Student: The target is the DUF302 domain-containing protein from Adineta steineri.

Target sequence: MNDEQYTIHHIEHISSRSFEEVITDFETLVGNVENGTFGKLSAAANNEEDFNKRVREHEEKSGFMQFLLIDHGQWLPHVGINGKKARMYTIGNPLIAQTMLKYDIRVGLNVPVRLFIYENSNDNTVRLAYDLPSSLMSRLKNEEVTTAAKKLDAKLGDLCENVANAFKRQN

Starting binder: MFRLELPATPEDKEEARSDVRLYRRKAGEKREEALRTGGTAEQFTQIAILLANAEELEEMLRKA

Tutor: All structures and binding outcomes here are computed predictions, not measurements.

Student: What happens with I49V and L50V in the binder?

Tutor: The pair is strongly disfavored by the calculation. In the first incumbent, the starting design, I49 on helix 2 rests against target E20, E21 and T24, and L50 against T24. The variant has no reliable pose, perhaps because the shorter valines cannot reach that target helix.

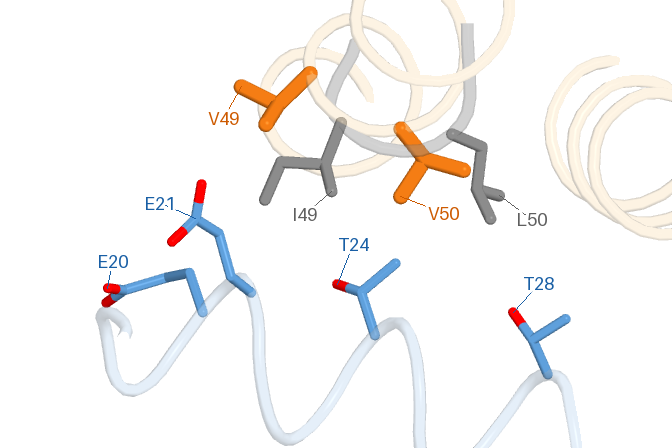
I49V and L50V beside target E20, E21, T24 and T28, with old side chains gray, new ones orange and target residues blue. In every panel, a dashed line is a polar contact in that particular model; the text goes by what most predictions agree on, which may be fewer bonds.

Student: What about E15M and R25Y, on helix 1?

Tutor: They underperform in silico. E15 only grazes target K61, while R25 forms a salt bridge with target E60. Neither replacement is charged, which may explain why no convincing pose emerges.

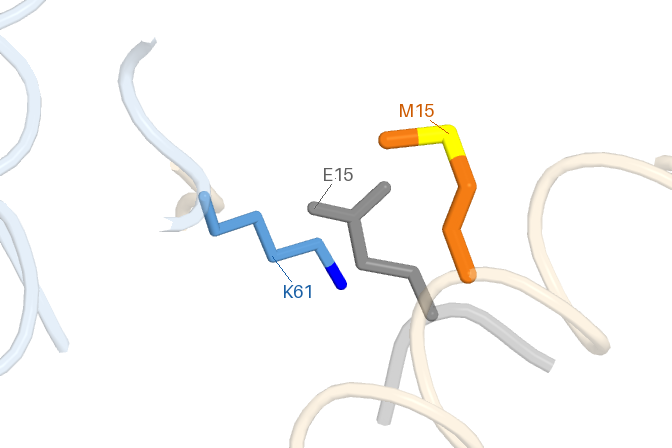
E15M near target K61.

Student: And E14A with E56R?

Tutor: This step is computed to be favorable and becomes the incumbent. Position 14 makes no lasting contact either way. On helix 2, E56 had none, but R56 lies against target F167 and hydrogen-bonds to its backbone, while binder F2 loses its packing there. Arginine's long chain and polar tip plausibly suit that loop residue, though its effect is not isolated.

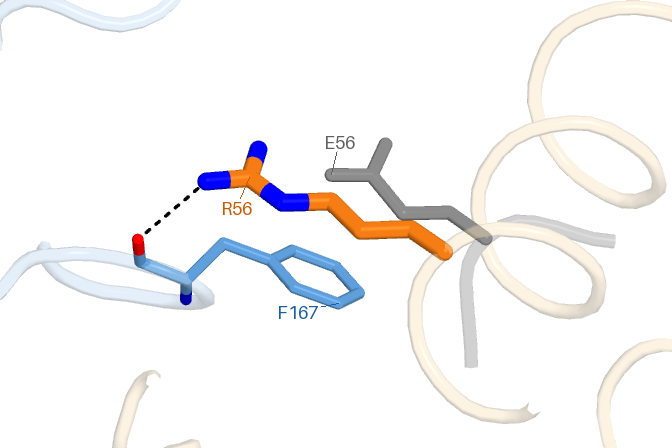
E56R beside target F167.

Student: How do T45K and N53V fare?

Tutor: They are expected to hurt badly, and no dependable pose remains. On helix 2, T45 sits against target E20, while N53 hydrogen-bonds to target D25 and touches F167. Valine cannot make that bond, though the longer lysine could also be responsible.

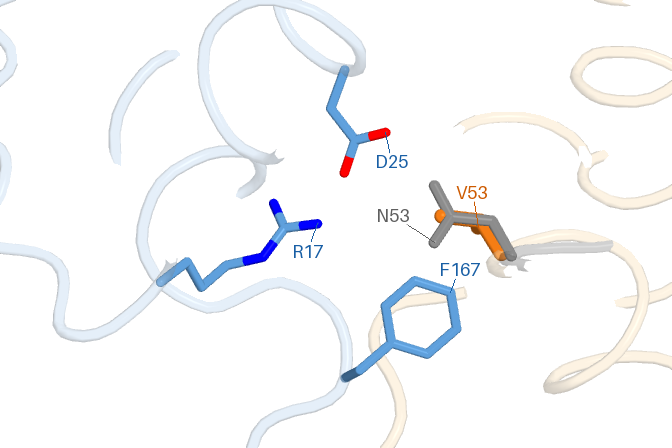
N53V with target R17, D25 and F167.

Student: What does L50M do?

Tutor: It outperforms the incumbent in silico and is kept. Both side chains lie against target T24, so the contacts do not explain the gain. Flexible methionine may simply fit more snugly.

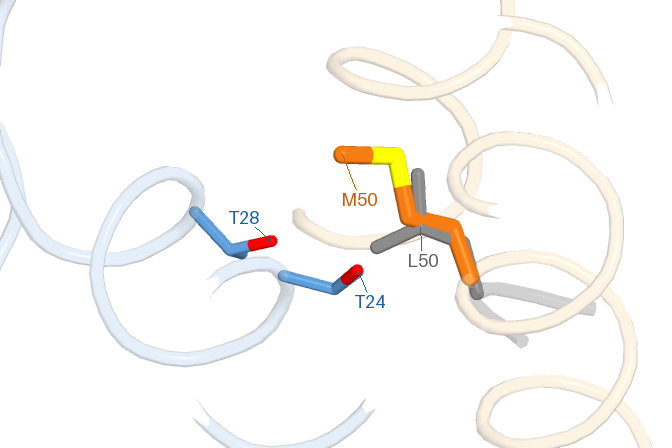
L50M beside target T24 and T28.

Student: And L22R with E42M?

Tutor: The calculation heavily disfavors them and finds no trustworthy pose. L22 on helix 1 nestles against target T28 and K61, where arginine might be repelled by the lysine. E42 on helix 2, although close to the like-charged target D71, forms a salt bridge with target R87 that methionine cannot.

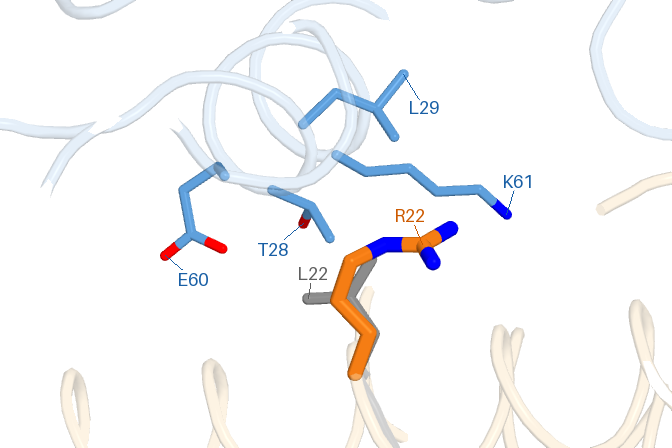
L22R with target T28, L29, E60 and K61.

Student: What about E5S with M50L?

Tutor: That combination is computed to be unfavorable. Loop residue 5 gives up its faint contact with target R169 and Q170. Leucine still meets target T24, but binder Q46 loses its hydrogen bond to target E27. The result fits the earlier preference for methionine, although serine may contribute.

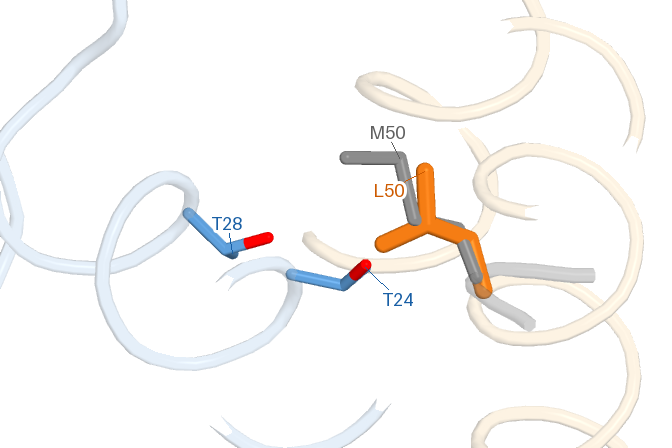
M50L beside target T24 and T28.

Student: How does A52R compare?

Tutor: It is about neutral in silico, so the incumbent stays. A52 on helix 2 has no regular partner, whereas arginine forms a salt bridge with target E21. An exposed charge pair may barely repay the cost of shedding water.

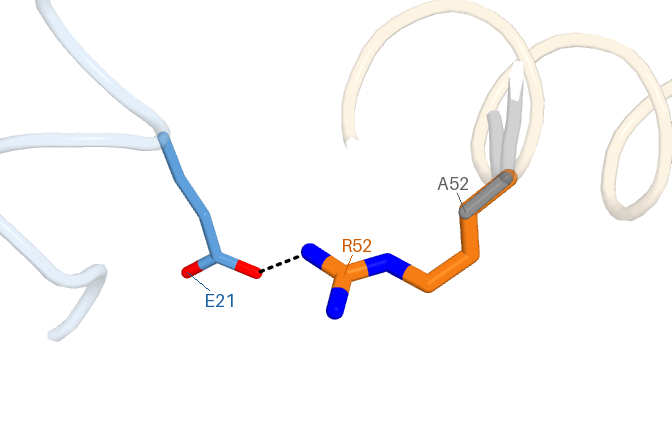
A52R beside target E21.

Student: And R3H with N53F?

Tutor: These underperform by a wide margin in silico, with no credible pose. R3, in the opening loop, only brushes target N165 and F167. Phenylalanine at 53 cannot hydrogen-bond to target D25 and may crowd it, making that edit the likelier cause.

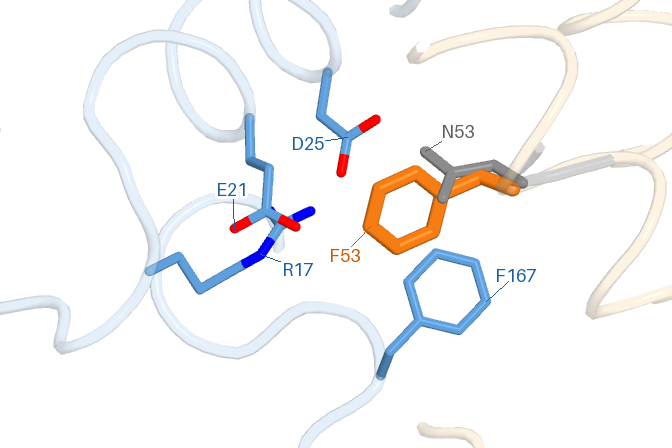
N53F with target R17, E21, D25 and F167.

Student: What does D19N do on helix 1?

Tutor: The calculation is essentially indifferent, and D19 stays. Its salt bridge with target K61 becomes a hydrogen bond, and binder S18 adds another to the same lysine. Neutral polar partners apparently can compensate here.

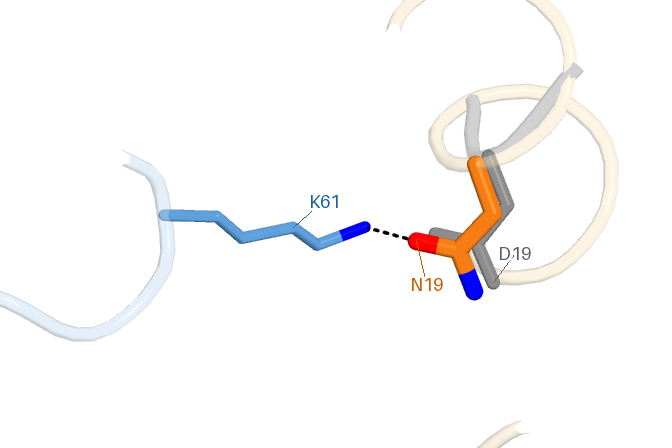
D19N beside target K61.

Student: What about E15K and N53A?

Tutor: Together they are computed to be very unfavorable, leaving the pose uncertain. In the incumbent, E15 forms a salt bridge with target K61, which lysine would be expected to repel. Alanine also removes the hydrogen bond to target D25, so either edit could account for the loss.

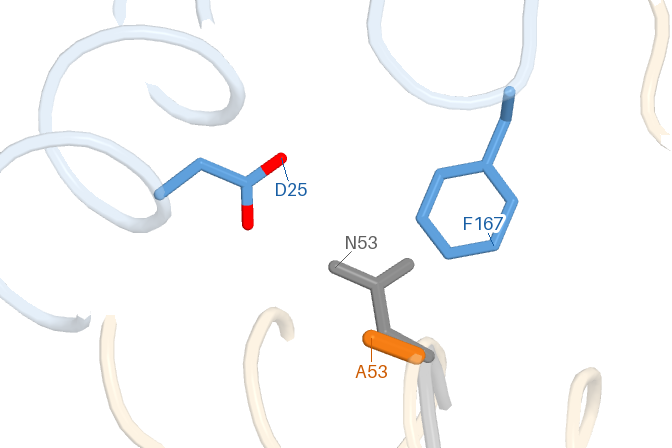
N53A with target D25 and F167.

Student: And E42L with N53K?

Tutor: They are expected to hurt considerably. L42 merely skims target E20 and R87, losing the salt bridge to the latter. K53 pairs with target D25 but comes near the positive target R17. The pose shifts, and binder Y23, I49 and R56 lose their packing on target D25, E21 and F167, respectively. The new salt bridge seems a poor trade for that fit.

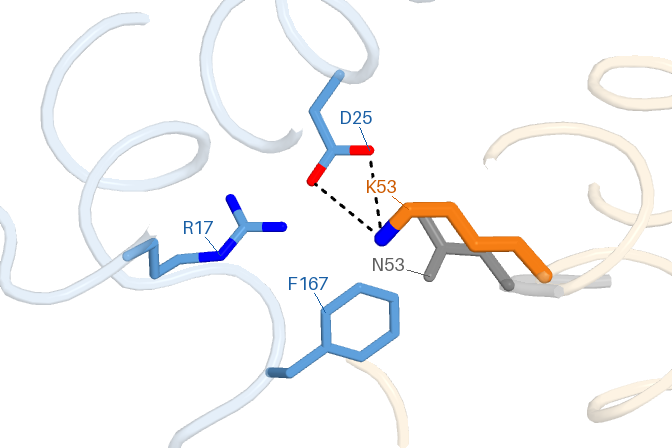
N53K with target R17, D25 and F167.

Student: How do K30M and E42T fare?

Tutor: This step is sharply disfavored by the calculation, and the binder adopts a different pose. Position 30 on helix 1 loses a slight touch on target E27, while T42 only grazes target N162. Losing the bridge to target R87 may matter, as it could in the other edits at 42, but none tests that alone.

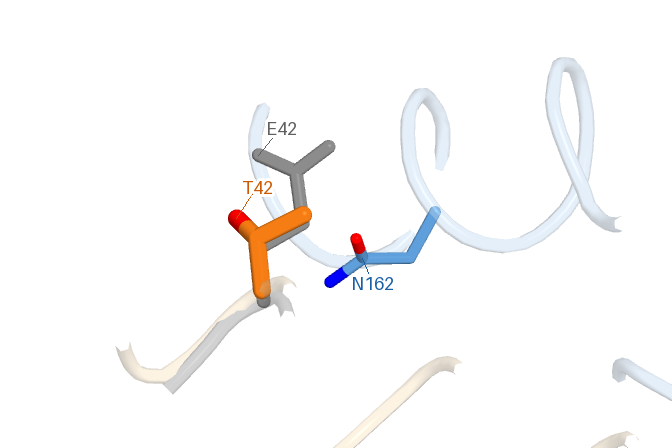
E42T with target N162.

Student: What about E15T with M50Y?

Tutor: The variant underperforms severely in silico and has no well-defined pose. Threonine forfeits the salt bridge with target K61, and tyrosine's rigid ring may be too bulky where methionine meets target T24.

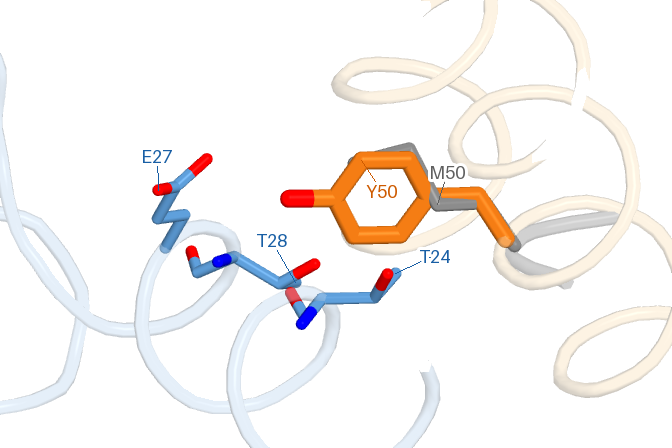
M50Y with target T24, E27 and T28.

Student: And R3I with N53L?

Tutor: The computed effect is highly unfavorable, with no secure pose. R3 has only glancing contacts to lose, with target N165 and F167. Leucine is close to asparagine in size but cannot hydrogen-bond to target D25, suggesting that polarity matters at 53 as well as shape.

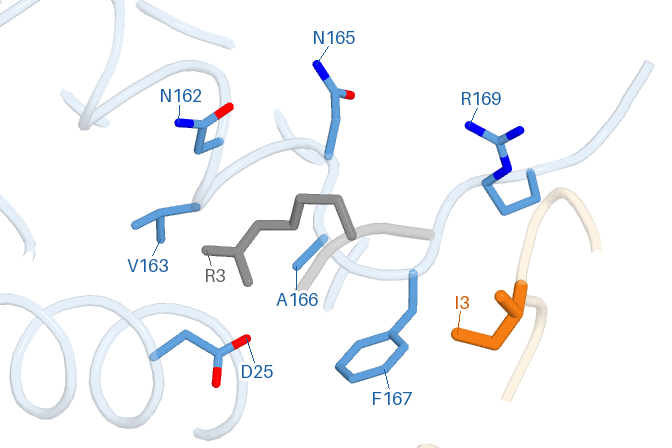
R3I with nearby target residues including N165, A166 and F167.

Student: What does Y23H do?

Tutor: This single edit is expected to hurt greatly. Y23 on helix 1 hydrogen-bonds to target D25 and lies against both D25 and T28. With histidine no reliable pose is found, probably because the smaller ring cannot reproduce tyrosine's reach and packing.

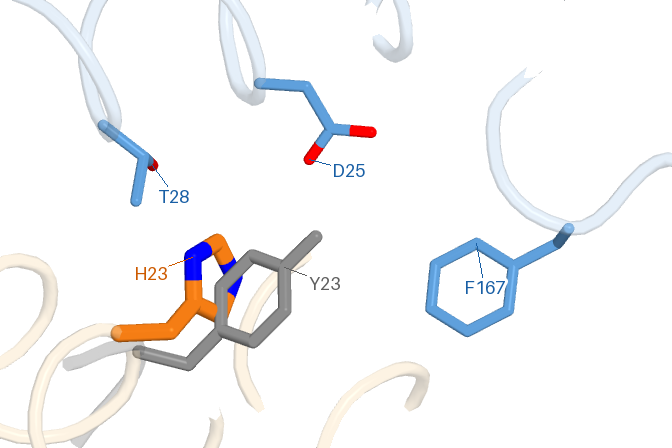
Y23H with target D25, T28 and F167.

Student: How about E5K?

Tutor: It makes little computed difference, and the incumbent stands. The faint contacts with target R169 and Q170 disappear, so charge at this loop position seems unimportant.

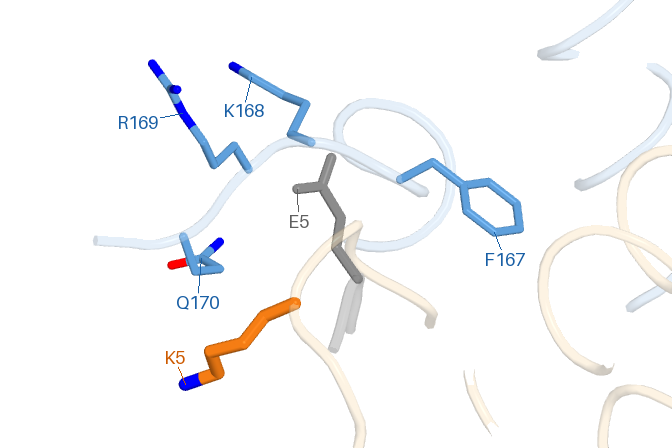
E5K near target F167, K168, R169 and Q170.

Student: And E5P with L6N?

Tutor: The calculation favors this pair, and both edits are kept. P5 still brushes target Q170, while N6 lightly touches Q170 and N171, where leucine had no lasting contact. Binder F2 gains packing against target T28. Proline may stiffen the loop and help seat F2, but the two edits cannot be credited separately.

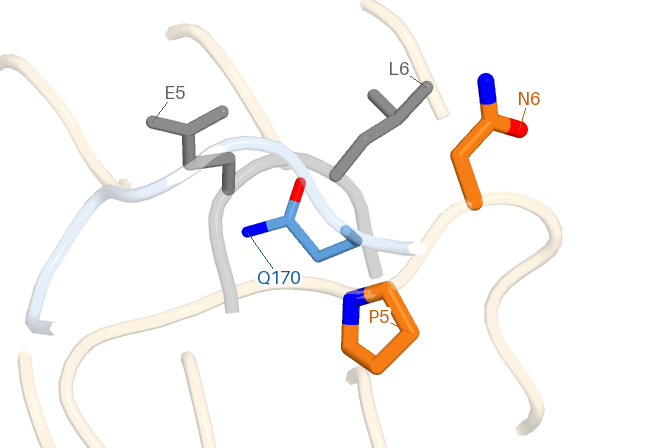
E5P and L6N near target Q170.

Student: Which design is best overall?

Tutor: This latest incumbent, carrying E5P, L6N, E14A, L50M and E56R. It far outperforms the starting design in silico, with a confidently predicted interface.

Final binder: MFRLPNPATPEDKAEARSDVRLYRRKAGEKREEALRTGGTAEQFTQIAIMLANAERLEEMLRKA

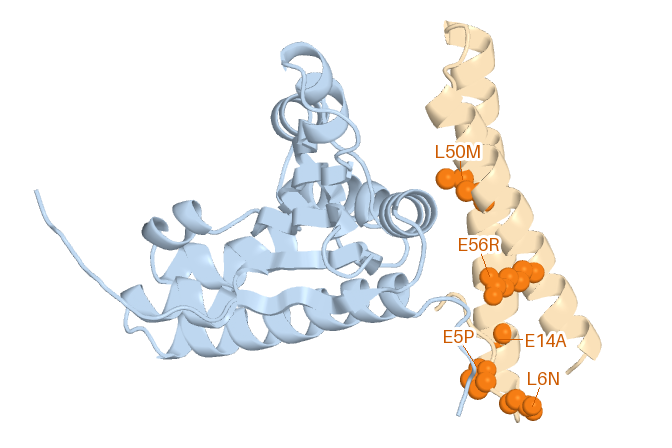
The final complex, with the target pale blue, the binder pale orange and side chains that differ from the start as orange spheres.

Student: What does this target want from a binder?

Tutor: The predictions favor close packing along the target helix bearing T24 and T28, through binder L22, Y23, I49 and M50, with methionine preferred to leucine at 50. Target D25 takes hydrogen bonds from binder Y23 and N53. Tyrosine's importance is shown directly, while asparagine's is inferred from paired edits. Target F167 is surrounded by binder F2, Y23, N53, R56 and L57, suggesting that it suits aromatic rings and long side chains.

Around this core, the favored design matches charges: binder E15 and D19 face target K61, binder R25 and K26 face target E60, and binder E42 faces target R87. Asparagine serves about as well at 19, and an extra salt bridge from 52 brings no clear gain.

The predictions argue against a smaller ring at 23 and, less directly, against replacing N53, shortening 49 and 50, putting a bulky ring at 50, adding positive charge near target K61 or removing the acid at 42.